Substitutions in a nanobody against maize PYRD

The target was the chloroplastic riboflavin biosynthesis protein PYRD from Zea mays.

Target sequence: PRLAAGALSGRCQAQAAGDLDDAHYMRRCVELARKAAGHTSPNPMVGCVIVRDGRVVGEGFHPKAGQPHAEVFALRDAGNLAENATAYVSLEPCNHYGRTPPCTEALINAKVKEVVVGMTDPNPIVASKGIEKLQGAGISVRVGVEEALCRKLNEAYIHRMLTGKAFATLRATLSMNGIITNQIGKGADQSGGYYSQLMKEYDGVIISSDLAKMSALPLSREAGTNQPLCIIIAQGESSRLHIPSLSQEHASRAIVLADSPVTVEPAGVEVAVFRQIDLESILQLLAQRGLCSVLVDFREAGESFASLLNDFQEDKLVQKVVVEVLPFWLASDGLSNLAFGGSQSFPLKNLELRDVNGSVLLEGYV

Starting nanobody, numbered sequentially: EVQLVESGGGLVQPGRSLTLSCAASGFTFSEYSMGWYRQAPGKQRELVAAINSGSTLYADSVKGRFTISRDNAKNSIYLQMNSLRPEDTALYYCATKGFTYGSGKWTPLDYWGQGTQVTVSS

All structures and binding effects described here were predicted by computation, and none was measured.

The first variant, S30N+E31N, changed two CDR1 residues whose contacts were unknown because the starting nanobody could not be placed reliably on the target. It scored as poorly as the start. The asparagines produced no defined binding mode and were not kept.

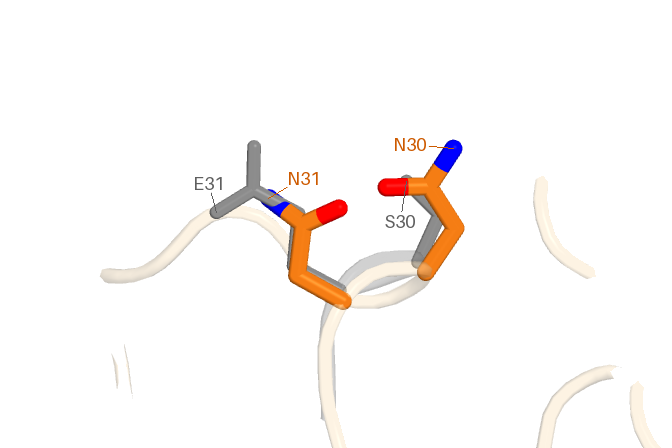
S30N+E31N with the old binder overlaid on the new pose, old side chains gray and new ones orange; target residues, blue in close-ups, were too distant to draw. Here and below, any dashes link polar atoms that lie close in one sampled model; the text follows the consensus of the predictions, so the two can differ.

F99Y added a hydroxyl to a CDR3 ring that likewise had no assignable contacts. Predicted binding was far stronger, making this the best design so far. The nanobody now had a defined pose, with Y99 lying against target L75, R76 and A106 and hydrogen bonding to the A106 backbone. The hydroxyl probably fixed the ring in place between these helical segments, using a bond that phenylalanine cannot form.

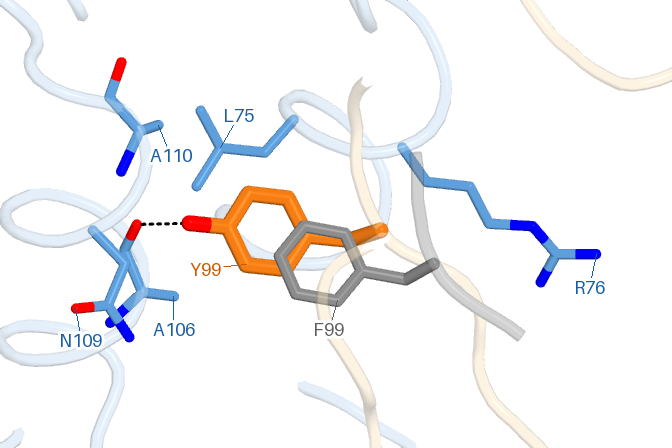
F99Y near target L75, R76 and A106, with the old binder overlaid on the new pose.

In M34Y+N52R+W106Y, one residue changed in each CDR. M34 had grazed target N80, N52 had hydrogen bonded to the backbone of target V57 and D77 and touched L81, and W106 had rested on target V72, P101 and A106. The combination was predicted to destabilize the complex greatly and was discarded. No reliable pose remained. A long arginine may have been unable to reproduce the short backbone bonds of N52, although this variant did not separate the three effects.

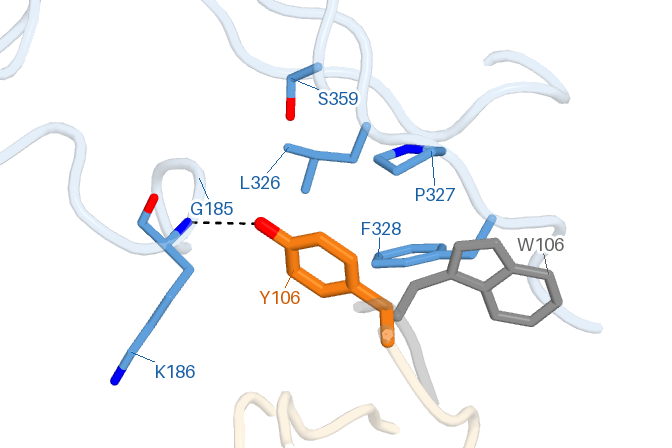
W106Y near target L326, P327 and F328, with the old binder overlaid on the new pose.

T100R+W106Y paired the same replacement of the packed tryptophan with a change at CDR3 T100, which had no lasting target contact. This variant scored far below the best design so far and was dropped. Its placement was uncertain, so no new contacts could explain the loss.

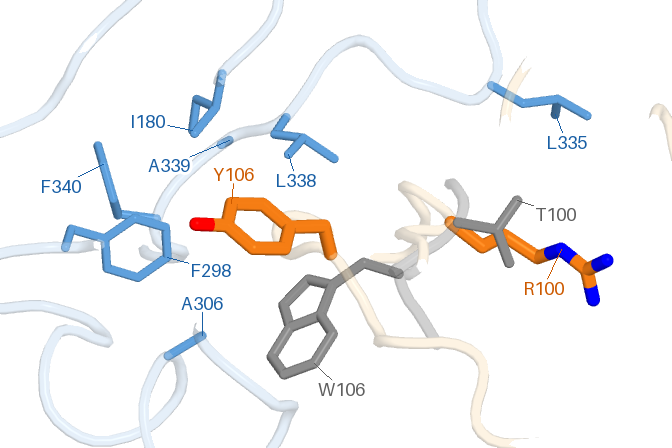
T100R+W106Y near target F298, L335 and F340, with the old binder overlaid on the new pose.

T100Y+W106Y put an aromatic ring at the noncontacting position 100 and again replaced the tryptophan. Predicted binding was far weaker, and neither change was kept. The defined pose was again lost. A large residue at 100 may have disturbed the loop, but W106Y could also have contributed.

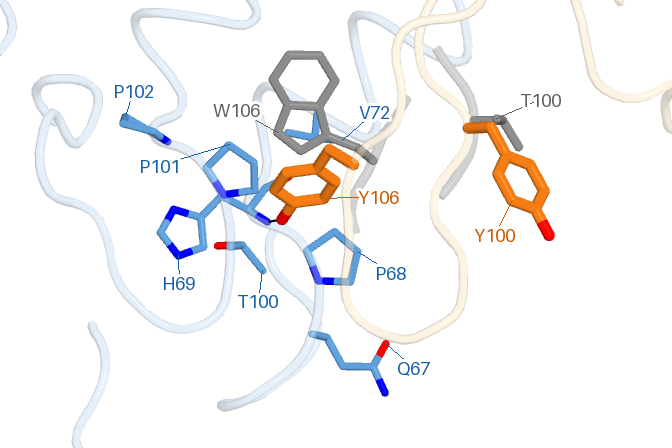
T100Y+W106Y near target P68, V72 and P101.

M34Y+S53R+W106Y combined two earlier substitutions with one at CDR2 S53, which had lightly touched target D77. The set was predicted to be harmless, but brought no gain and was not adopted. The Y34 backbone bonded to target N80, R53 found no steady partner, and binder E31 lost its salt bridge to target R76. Y106 lay against target V72, T100 and P101 and bonded to the P101 backbone. Tyrosine could therefore be accommodated at 106, which pointed to N52R and the large residues at 100 as likelier causes of the earlier losses.

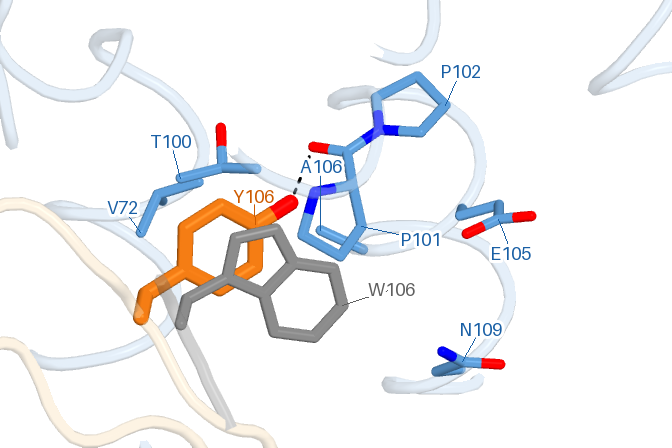
W106Y near target V72, T100, P101 and P102.

G104D+P108W altered two CDR3 residues: G104 had brushed target R99, and P108 had no consistent contact. Predicted binding was essentially unchanged, and the pair was set aside. W108 packed against target N109 and A110, and binder Y99 and W106 gained contacts. These gains may have been offset by loss of the Y99 hydrogen bond, the E31 salt bridge and the packing of binder Y101 against target P68.

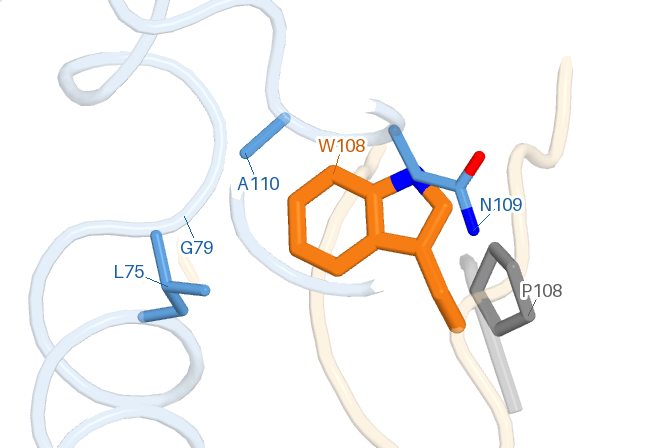
P108W near target L75, G79, N109 and A110.

Y101I+S103G+G104T+W106Y reworked the middle of CDR3. Y101 had rested on target P68, S103 had no stable partner, G104 had skimmed target R99, and W106 had covered target V72, P101 and A106. The variant scored far above its parent and became the best design so far. I101 contacted target P68, V72, F73 and R76, G103 lay lightly against target Q67 and P68, and T104 met target G66. Y106 packed against target V72, T100, P101 and A106 and bonded to the backbone of P101 and P102. Broader hydrophobic packing and the tyrosine's hydrogen bonds probably outweighed loss of the binder's E31 salt bridge, though no single substitution could be credited.

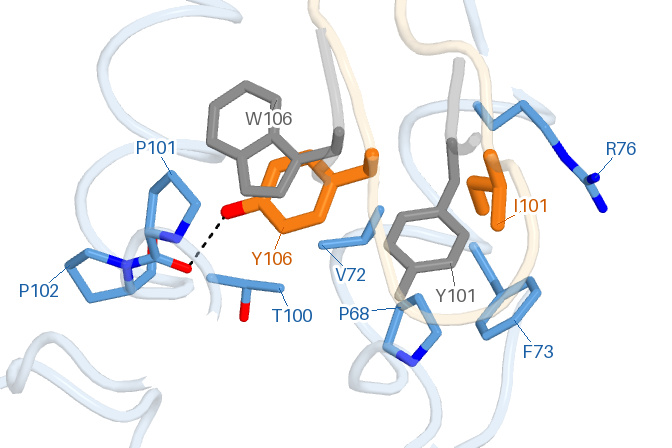
Y101I+W106Y near target P68, V72, F73, R76 and P101.

T96L+G102T+T107K changed three peripheral CDR3 residues, of which only T96 had reached the target, faintly, at N80. It scored level with the best design so far, which was retained. L96 remained marginal, and T102 and K107 made no steady contacts. Binder S55 gained a bond to the target V56 backbone while binder S33 and M34 lost contacts with N80, perhaps an even exchange.

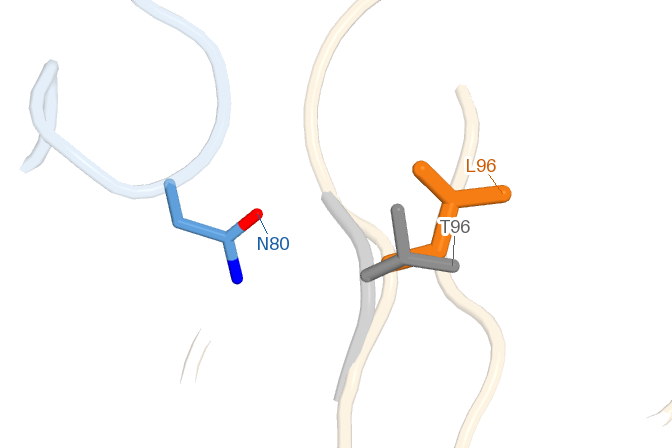
T96L near target N80.

I101Y+G103E+T104G replaced the isoleucine on target P68, V72, F73 and R76, the glycine beside target Q67 and P68, and the threonine on target G66. It was predicted to be very harmful and was rejected. The nanobody could no longer be placed with confidence. Restoring Y101 and G104 probably removed useful packing, and glutamate may have fitted poorly where the loop approached the target.

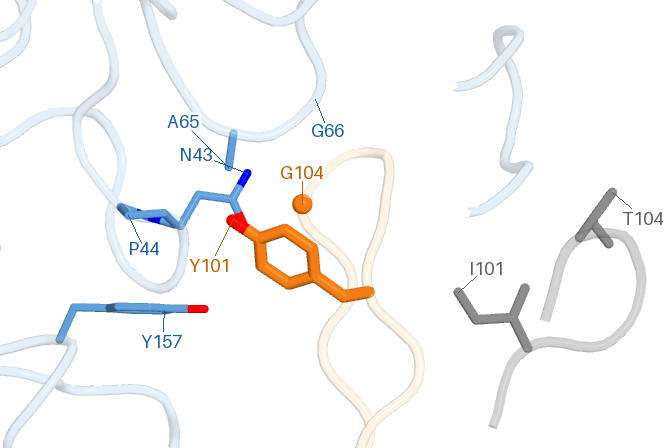
I101Y+T104G near target N43, P44, A65 and G66, with the old binder overlaid on the new pose.

In S53K+T96L+G102T+P108Y, the outgoing S53 and T96 had only grazed target D77 and N80, respectively, while G102 and P108 had no persistent contacts. Predicted binding was slightly stronger, and all four were carried forward in the best design so far. Y108 lay against target N109 and bonded to its backbone, while binder K97 lost a salt bridge to target E83. As the only new residue to gain contacts, Y108 was the likeliest source of the improvement, but it was not tested alone.

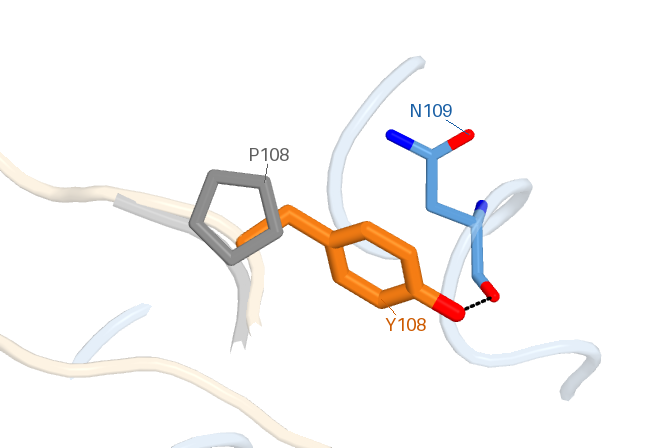
P108Y near target N109.

S55M lengthened a CDR2 residue that had loosely touched target V56, V57 and L81. The substitution was predicted to be neutral and was not kept. Methionine packed against all three hydrophobic residues, and binder K53 gained a salt bridge to target D77. However, hydrogen bonds from binder M34 to target N80 and from binder N52 to target V57 were lost, possibly cancelling the benefit.

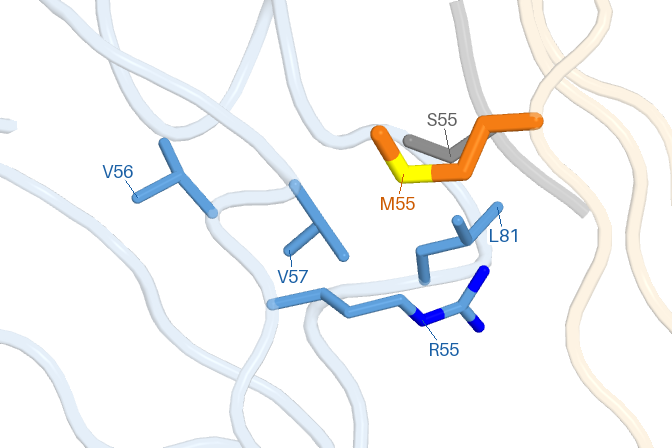
S55M near target R55, V56, V57 and L81.

L96I+T100E+T107K replaced the leucine at the edge of target N80 and put charges on two CDR3 positions without steady contacts. Predicted binding was probably weaker, so the variant was not adopted. I96 still only brushed N80, and neither charged residue engaged the target. Binder I101 lost its packing with target P68, as did binder Y106 with target T100, suggesting a small shift of the loop.

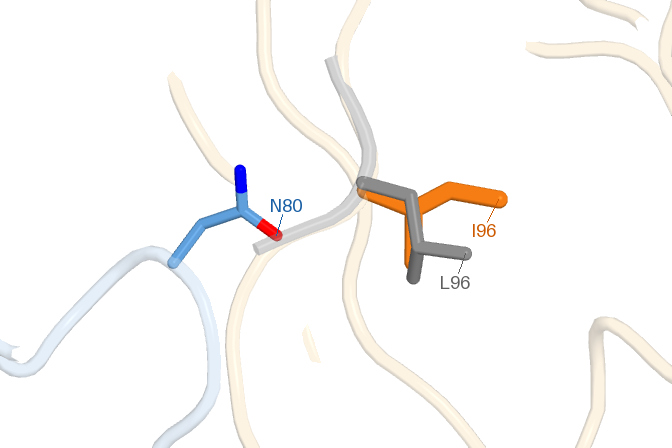
L96I near target N80.

I101W+G103Q enlarged both the isoleucine on target P68, V72, F73 and R76 and the glycine bordering target Q67 and P68. The pair was predicted to destabilize the complex severely and was discarded. W101 reached the same residues as isoleucine, and Q103 had no lasting contact. Binder T104 left target G66, binder Y106 left target T100, and binder Y108 lost its bond to target N109. The added bulk may have displaced CDR3, at a cost that a restored E31 salt bridge and a new bond from T104 to target R99 did not repay.

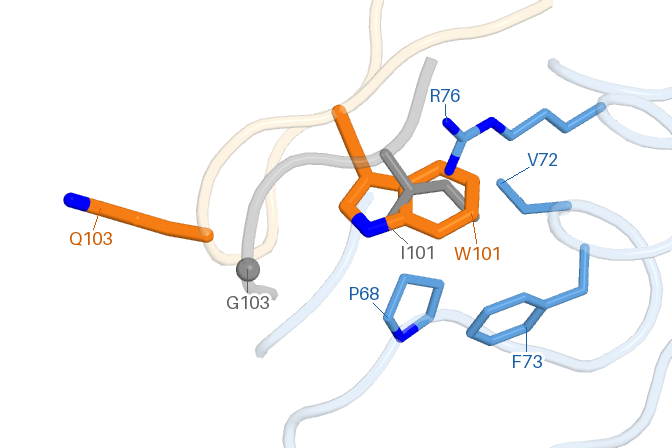
I101W+G103Q near target P68, V72, F73 and R76.

T100E+T107K replaced the two noncontacting threonines while leaving L96 in place. It scored about the same as the best design so far and was not retained. Neither charge found a partner, although binder Y106 gained contact with target P68. This implicated L96I in the earlier probable loss, for reasons its faint contact did not explain. It also showed that position 100 could accept glutamate in this design.

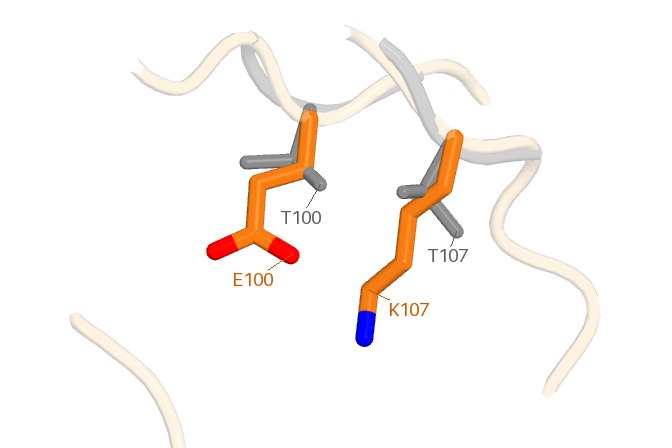
T100E+T107K, with no target residue near enough to draw.

The best design overall carried S53K+T96L+F99Y+Y101I+G102T+S103G+G104T+W106Y+P108Y. Its interface was modelled with confidence, and its predicted binding was far stronger than that of the start.

Final sequence: EVQLVESGGGLVQPGRSLTLSCAASGFTFSEYSMGWYRQAPGKQRELVAAINKGSTLYADSVKGRFTISRDNAKNSIYLQMNSLRPEDTALYYCALKGYTITGTKYTYLDYWGQGTQVTVSS

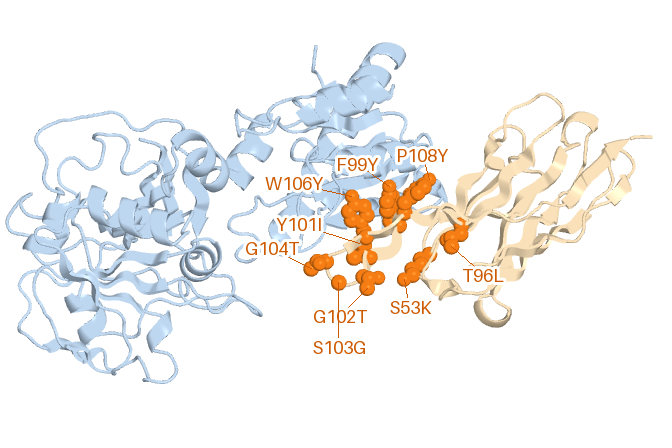
The final complex, with the target pale blue, the binder pale orange and side chains that differ from the start as orange spheres.

Against this target, the predictions favored a CDR3 that combined hydrophobic packing with hydrogen bonds to the target backbone. The clearest preference was for tyrosine at binder position 99, against target L75, R76 and A106. I101, G103, T104 and Y106 were favored as a group, placing a compact aliphatic side chain on target P68, V72 and F73, small residues along target G66 to P68, and a hydrogen-bonding ring at target P101 and P102. Tyrosine at 108 may have added a little at target N109. Unchanged binder residues supplied a polar network, with S33, Y37 and the backbones of M34, A95 and K97 holding target N80, and N52 bonding to the backbone of target V57, D77 and A78.

The predictions disfavored combinations containing arginine at binder position 52, arginine or tyrosine at 100, or an aromatic residue at 101 with a long side chain at 103, and they probably disfavored isoleucine at 96. Charges without a target partner offered no clear benefit, and neither did extra packing gained at the expense of existing hydrogen bonds.